User: What is the target, and where is this nanobody modelled to sit on it?

Target: MKRMAHEHKDPTALVTRLRRIEGQVRGIQKMLEEDRDCMDVVTQIQAARAALAKVEAEVLRRHMESCIEGAIVAGDAEAQRKLVTELMTALTKSI

Starting nanobody: EVQLVESGGGLVQAGGSLRLFCAASGFTSSESIDAWLRQAPGKRREWVALILSSGSKVQAKSVKDRFTISRDNAKNTVSLQMNSLKPEDTAIYFCAKFQLIDGVLYESWGQGTQVTVSS

Predicted structure:
Amino acid sequence: MKRMAHEHKDPTALVTRLRRIEGQVRGIQKMLEEDRDCMDVVTQIQAARAALAKVEAEVLRRHMESCIEGAIVAGDAEAQRKLVTELMTALTKSI
Amino acid sequence: EVQLVESGGGLVQAGGSLRLFCAASGFTSSESIDAWLRQAPGKRREWVALILSSGSKVQAKSVKDRFTISRDNAKNTVSLQMNSLKPEDTAIYFCAKFQLIDGVLYESWGQGTQVTVSS
């Protein structure tokens, strides 16, 4: 039986991205140990935060898509619209 | 990076139909979520139709059964068929694409196309 909506996708890409972020944090540790310029350190901290925010957005997207598919299967139009509104809010800052 | 360009807007009489197109250039993913949004004068931008990565579609209550979103991955286009248009549908219409590239979710927006529905 293959008609089940895939609730989950292979996490390998997200785990790989998180490993890259782990390396970014280790790089920040090294910059501090080397007494690098503080504004360069702040810039790298900001880059790591931005990368984590993108991973967070994808995790939320995957969860919300699964919830929306469930509302579609249930025939619950109001739940569908509420969940899409939540998804769009999570995916963009311009709404 | 993806560039989105909307087309098909214009002036139409109430009760008429219009079809909007959104062409994507650049790298696209088959796991995209695509949406049409609109912004009427003095109002916030609101979503009107969305197509999920799975191909499932959801429409806002205000456009239910009048607007249909479609996606053609081979042509990298998304379209919005708008039927039974009303003056309150007057707005700038935007397409948006949310896609996963190398484990990271990116959002892209078109510049918008004007739709004006005369009473």

Expert: The target is CsoR, a copper-sensing transcriptional repressor from Alphaproteobacteria. The site is largely helical, with a hydrophobic patch around V84, M88 and L91 and a charged region including R17, K54, E58, R61, E65 and E69. Numbering runs sequentially along each chain rather than following an antibody scheme. All structures and binding outcomes here are computed, with no experimental test behind them.

User: With the start as the incumbent, or best design so far, which way do V104→Y and E107→H shift affinity?

Expert: Neither way; predicted affinity is about unchanged. In CDR3, valine 104 rests against target K54, while tyrosine also reaches R17 and V55. Binder E107 grazes target L91 and T92, whereas histidine lies against I95. The added contact brings no net advantage, so the start remains the incumbent.

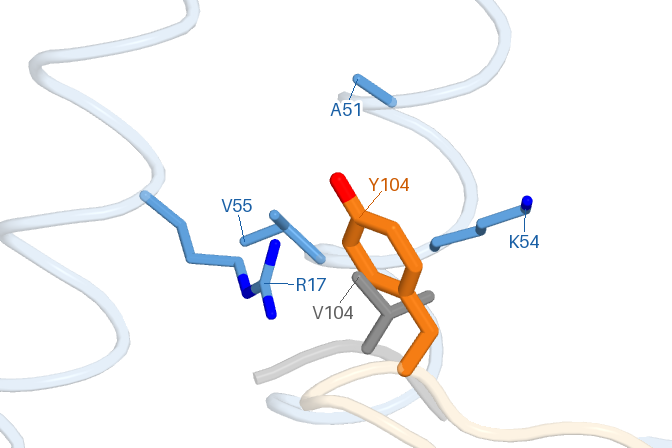
V104→Y beside target R17, K54 and V55, with the old side chain gray, the new one orange and target residues blue. These views use one predicted model apiece and draw its polar contacts as dashes; only those that persist from model to model count as bonds in the text.

User: Are S53→K and F98→Y likely to harm binding?

Expert: Yes, the predicted harm is large, and neither is kept. Binder S53 in CDR2 hydrogen-bonds to target R61 and E65, and F98 in CDR3 sits on target M88 and L91. The variant cannot be placed reliably. Lysine may be too long for the serine's niche, or tyrosine's hydroxyl may suit the hydrophobic patch poorly.

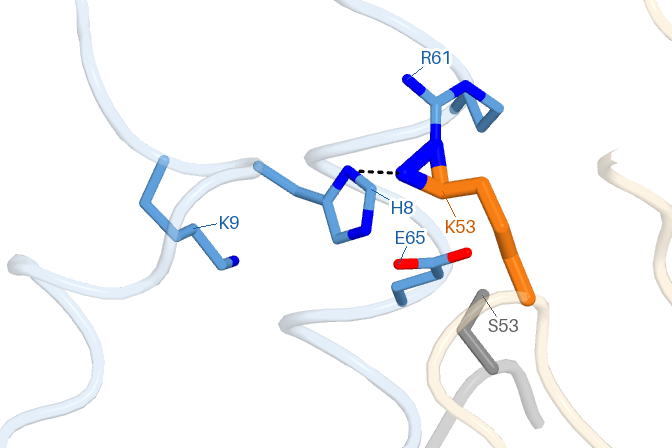
S53→K near target H8, K9, R61 and E65.

User: How does the variant with S54→G and S56→R compare with the incumbent?

Expert: It matches it closely in predicted affinity and is set aside. Both CDR2 serines hydrogen-bond to target E69. Glycine gives up that contact, while arginine forms a salt bridge with E69 and leans on target I72. Elsewhere, binder V58 loses target Q80 and binder L105 loses target L91. Gains and losses may cancel.

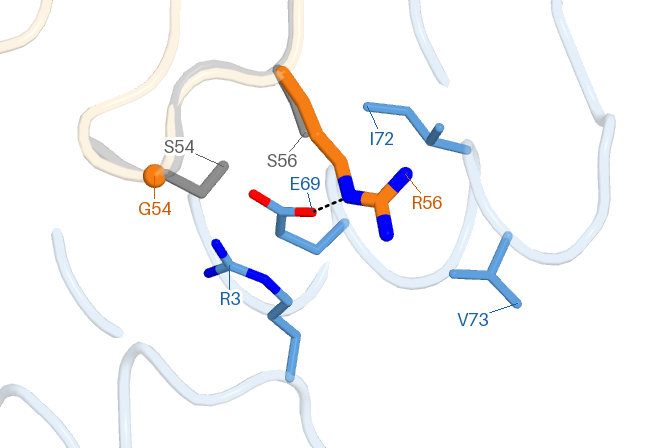
S54→G and S56→R with target R3, E69, I72 and V73.

User: Do E31→D and F98→W leave the target bound more firmly?

Expert: Yes, more firmly by prediction, and this variant becomes the incumbent. In CDR1, aspartate keeps glutamate's salt bridge to target K9 and adds one to R61, though it approaches the like-charged E58. Tryptophan covers target M88 and L91 as phenylalanine does, and extends to T92. Binder K64 also moves away from the like-charged target R81, while binder L105 loses target L91. Better charge pairing and a broader ring could both contribute.

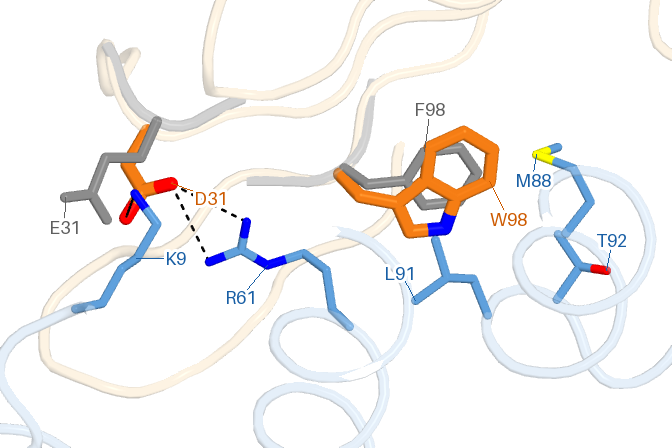
E31→D and F98→W with target K9, R61, M88, L91 and T92.

User: Predict the direction in which D31→Y, L50→K, V104→E and E107→S shift affinity.

Expert: Downward; affinity is expected to drop sharply, so the incumbent stays. There, binder D31 pairs with target K9 and R61, L50 touches target V84 and M88, V104 meets target R17 and K54, and E107 meets target T92. No dependable structure emerges for the variant. Burying lysine against the hydrophobic patch is a plausible cost, but any of these edits could share the blame.

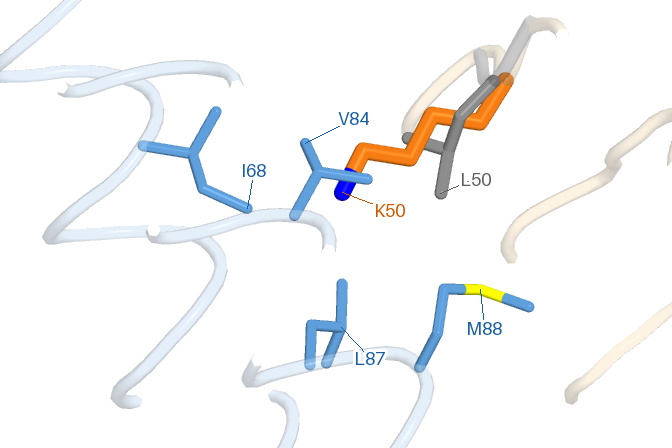
L50→K laid onto the earlier design's pose, near target I68, V84, L87 and M88.

User: Is I101→L likely to be harmful?

Expert: No, it is predicted to be neutral and is not carried forward. Neither side chain at this CDR3 position holds a steady contact with the target, which may be why the swap matters little. Binder E107 loses its contact with target T92 at no evident cost.

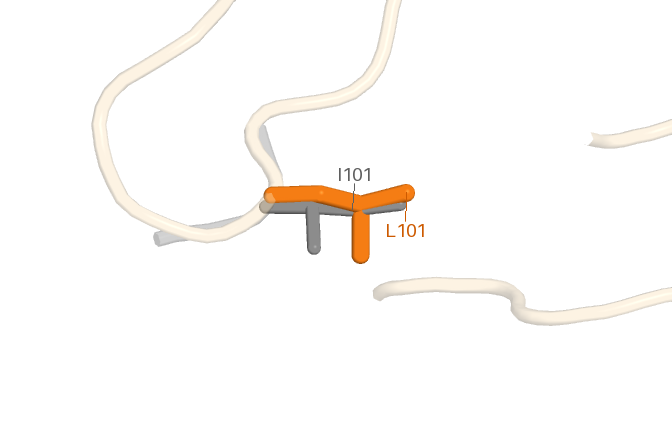
I101→L, with no target residue close enough to draw.

User: How does the variant with D31→W, L50→I, S54→Q and V104→G compare?

Expert: It outperforms the incumbent in predicted affinity and replaces it. Oddly, each edited position loses direct contact. Tryptophan gives up aspartate's salt bridges, and isoleucine keeps target V84 but not M88. Glutamine loses the hydrogen bond to target E69, and glycine only skims target R17 and K54.

The gains lie nearby: the backbone of binder I101 bonds to target R17, and binder L105 forms a backbone-to-backbone hydrogen bond with target K54 and regains L91. Glycine may let CDR3 settle closer, though no edit can be credited alone.

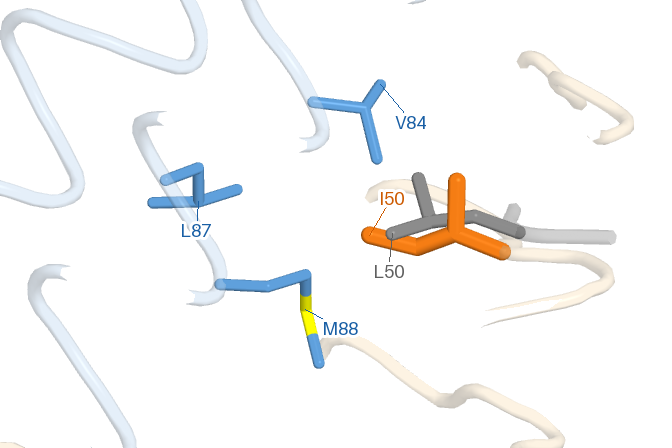
L50→I beside target V84, L87 and M88.

User: Is the target held more firmly with S53→K and D102→Q?

Expert: No, far less firmly in the prediction, and both are dropped. In the incumbent, binder S53 bonds to target E65 through side chain and backbone, and the backbone of binder D102 bonds to target R17. The variant's placement is uncertain. S53→K recurs in a large loss, which casts suspicion on it without isolating it.

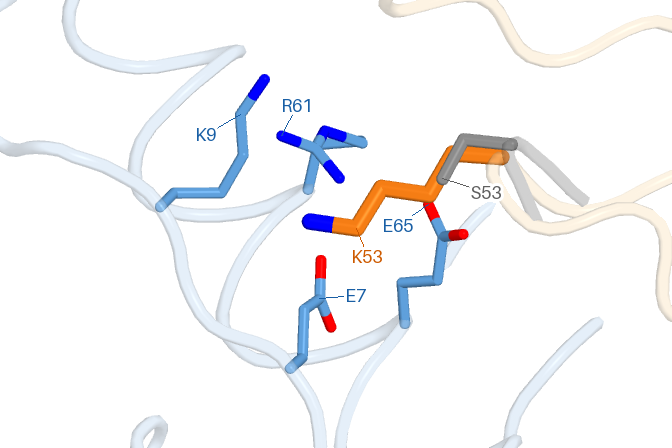
S53→K laid onto the earlier design's pose, near target E7, K9, R61 and E65.

User: Which way does G103→Y move affinity?

Expert: Downward, by prediction, so glycine stays. This CDR3 glycine lies lightly against several target residues, including L14, R17 and V55. Tyrosine rests on target R17 and R20, but binder I101 loses its backbone bond to R17 and binder Y106 its packing there. The ring seems to gain contact by displacing the loop.

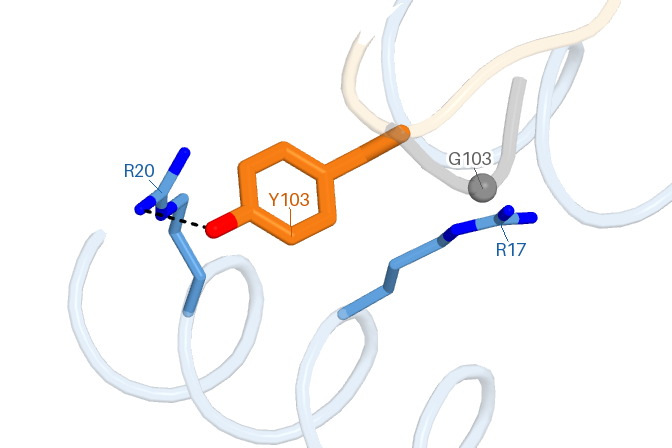
G103→Y by target R17 and R20, with the old binder laid onto the new pose.

User: Would Q54→H, V58→H, Q59→E and L105→Q harm binding?

Expert: Yes, they are predicted to be very harmful, and none is kept. Binder Q54 makes only glancing contact, but V58 touches target Q80 and V84, and the Q59 backbone bonds to target R81. Binder L105 nestles among target A57, E58, R61 and L91. Making positions 58 and 105 polar may spoil their packing, although there is no trustworthy model of the new contacts.

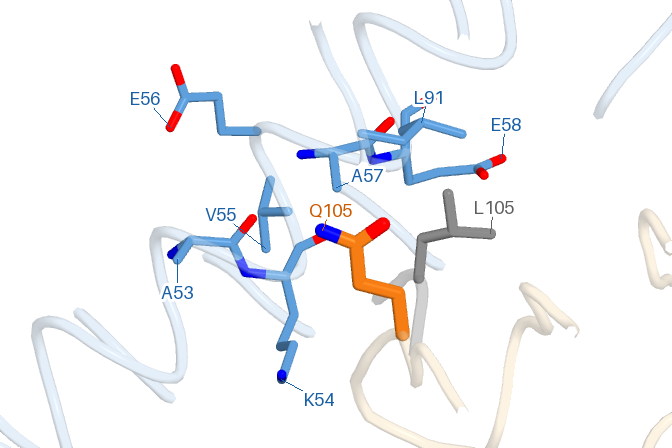
L105→Q laid onto the earlier design's pose, near target K54, A57, E58 and L91.

User: Where does the variant with I33→Q and W98→G stand against the incumbent?

Expert: It falls far short in predicted affinity and is discarded. Binder I33 in CDR1 lies along target R61, and W98 covers target M88 and L91. The variant finds no convincing binding position. Removing the whole tryptophan ring probably leaves a gap, and the polar glutamine may add to the loss.

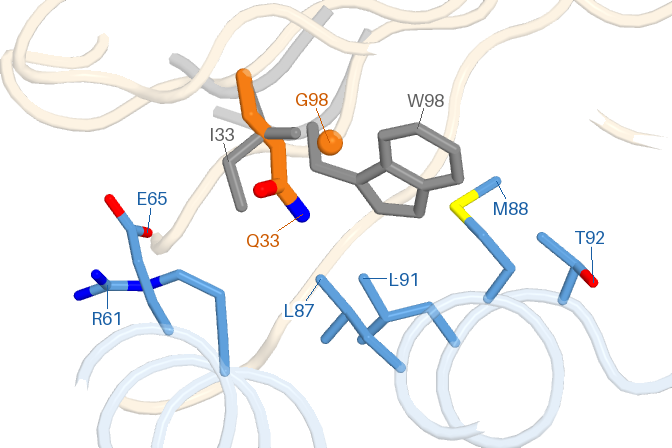
I33→Q and W98→G laid onto the earlier design's pose, near target R61, E65, M88 and L91.

User: Does G104→E give a firmer hold on the target?

Expert: No, the computed hold is weaker, and glycine is retained. Where glycine only brushes the surface, glutamate makes a salt bridge with target R17 and presses on K54. However, the backbone bonds from binder I101 to target R17 and from binder L105 to target K54 disappear. An attractive charge pair apparently fails to repay the disturbance to the loop.

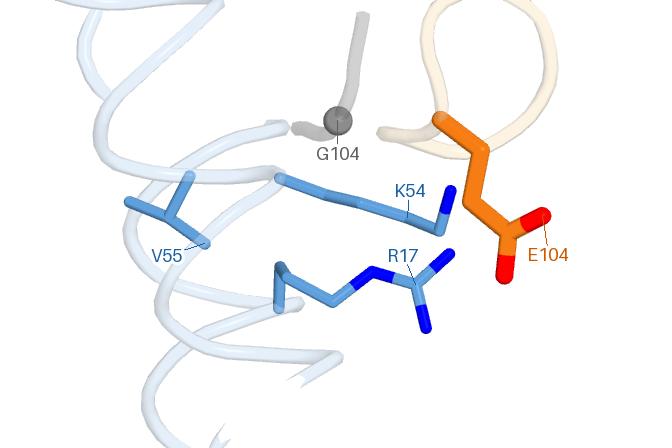
G104→E beside target R17, K54 and V55.

User: Predict how W98→F shifts affinity.

Expert: Downward; predicted affinity drops, so tryptophan stays. Phenylalanine still touches target M88 and L91 and even adds T92, so the local contacts do not explain the result. Binder D102 does lose its backbone bond to target R17. The larger ring may fill the space better or help support CDR3.

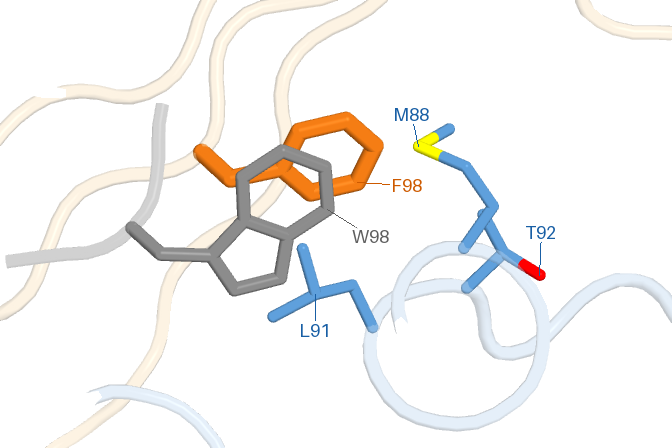
W98→F against target M88, L91 and T92.

User: Are G104→Q and Y106→Q likely to hurt binding?

Expert: Yes, a severe loss is predicted, and the incumbent stands. Its Y106, in CDR3, hydrogen-bonds to target R17 and lies against R17 and K54, both of which binder G104 skims. The new contacts cannot be read with confidence. Aromatic rings suit the long, positively charged side chains of arginine and lysine, so losing tyrosine may matter, as may replacing the flexible glycine.

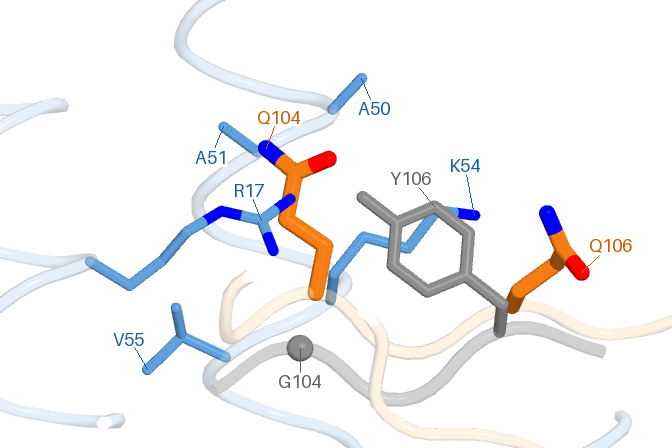
G104→Q and Y106→Q laid onto the earlier design's pose, near target R17, K54 and V55.

User: How does the Q54→L variant compare in affinity?

Expert: It is predicted to match the incumbent closely, so glutamine remains. Glutamine grazes target H6, E7, E65 and E69, and leucine grazes only the latter pair. Such loose contact suggests an edge position that accepts either a polar or a hydrophobic side chain.

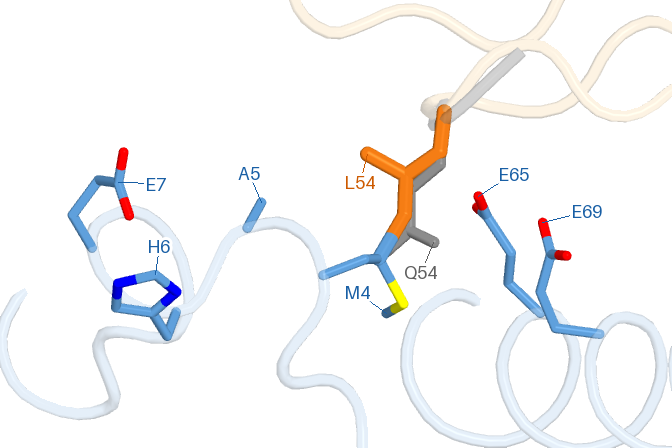
Q54→L near target H6, E7, E65 and E69.

User: Do I50→L, Q54→F, Y106→K and E107→R leave the target more firmly bound?

Expert: No, binding is expected to be much weaker, and all are rejected. In the incumbent, I50 touches target V84, Y106 engages target R17 and K54, and Q54 and E107 make only faint contacts. With no reliable structure for the variant, one possibility is that the added positive charges in CDR3 repel target R17 and K54 just as the tyrosine's contacts are removed.

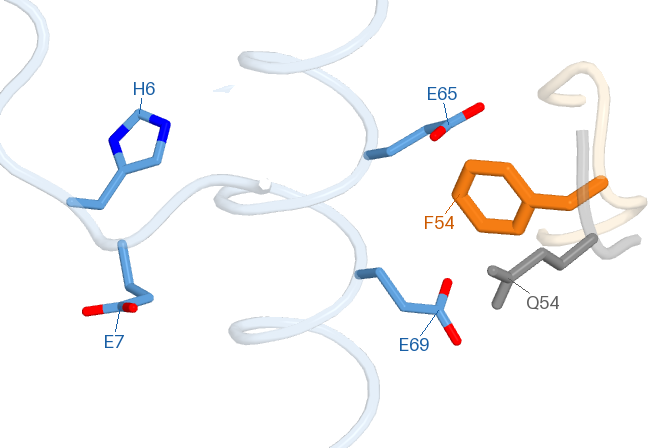
Q54→F near target H6, E7, E65 and E69.

User: In which direction do G103→E and E107→M take affinity?

Expert: Steeply downward in the prediction, so neither is adopted. Position 103 trades glycine's light contacts for a backbone bond to target R17, while methionine loses E107's faint contact with target L91 and T92. Binder I101 and L105 lose their backbone bonds to target R17 and K54. This again suggests an unseated CDR3, though the edits' shares are unknown.

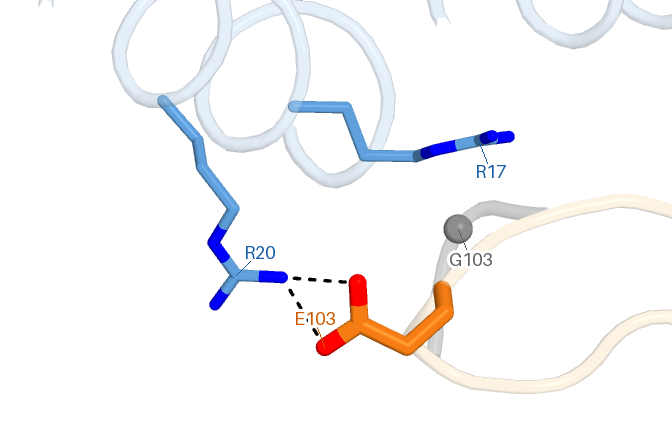
G103→E by target R17 and R20, with the old binder laid onto the new pose.

User: Is W98→I likely to damage binding?

Expert: Yes, the predicted damage is large, and tryptophan is kept. Isoleucine retains target L91 but not M88. Binder W47 also loses M88, and binder L105 and Y106 lose their hydrogen bonds to target K54 and R17. A short, branched side chain seems unable to replace a broad ring that supports the surrounding interface.

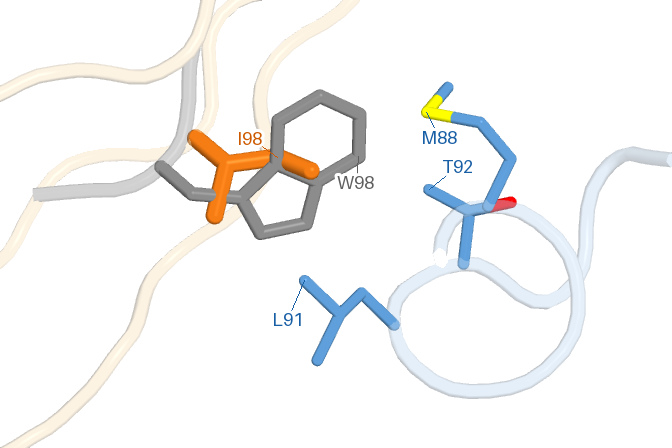
W98→I against target M88, L91 and T92.

User: How does the W31→D variant measure up to the incumbent?

Expert: It comes out ahead in predicted affinity and becomes the incumbent. Tryptophan has no steady target contact, whereas aspartate forms a salt bridge with target R61, and binder I33 regains target E65. That apparently outweighs the nearby negative charge of target E58 and some lost contacts with R17 and I95. The earlier variant containing D31→W therefore probably improves despite that edit.

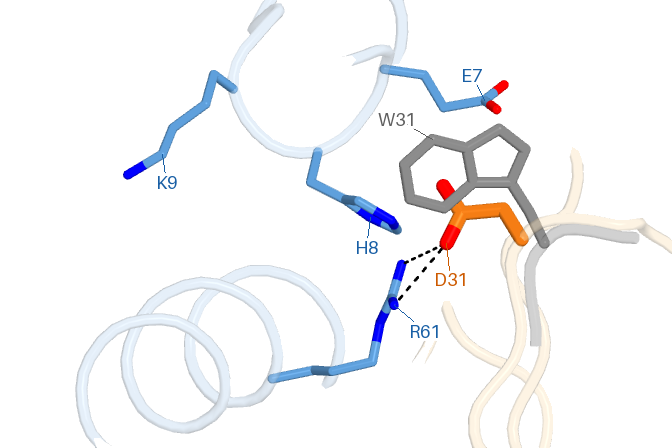
W31→D near target E7, H8, K9 and R61.

User: Which design ranks best overall?

Expert: That last variant, whose predicted binding is far better than the start's and whose interface is modelled confidently. It carries E31→D, L50→I, S54→Q, F98→W and V104→G.

Final nanobody: EVQLVESGGGLVQAGGSLRLFCAASGFTSSDSIDAWLRQAPGKRREWVAIILSQGSKVQAKSVKDRFTISRDNAKNTVSLQMNSLKPEDTAIYFCAKWQLIDGGLYESWGQGTQVTVSS

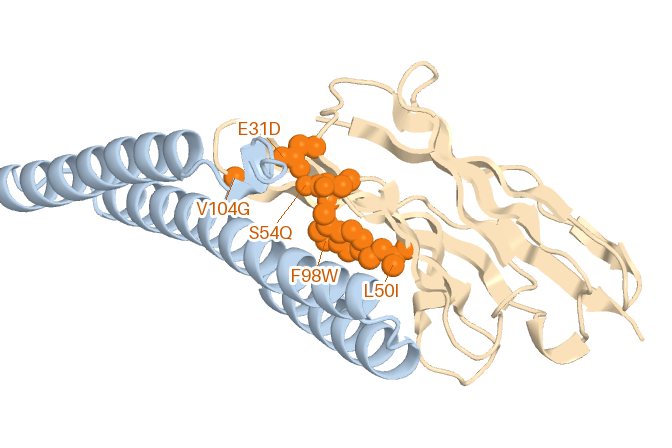
The whole final complex, with the target pale blue, the binder pale orange and side chains that differ from the start as orange spheres.

User: What does this target want from a binder?

Expert: The predictions favor a large aromatic at binder position 98 over target M88 and L91, with tryptophan ahead of phenylalanine and far ahead of isoleucine. Binder L37, W47, I50, V58 and L105 extend that hydrophobic cover. Variants with charged or polar residues at 50, 58 or 105 fare badly, though always alongside other edits.

On the charged region, they favor aspartate at binder position 31 facing target R61. Small hydrogen-bonding S53 appears to suit target E65, and aromatic Y106 to suit target R17 and K54, although neither is varied alone. Binder positions 54 and 101 tolerate leucine.

In CDR3, they favor glycines at 103 and 104, apparently to let the neighbouring backbone bond to target R17 and K54. Avoid adding bulk or charge that costs those bonds, even when the new side chain makes an appealing contact of its own.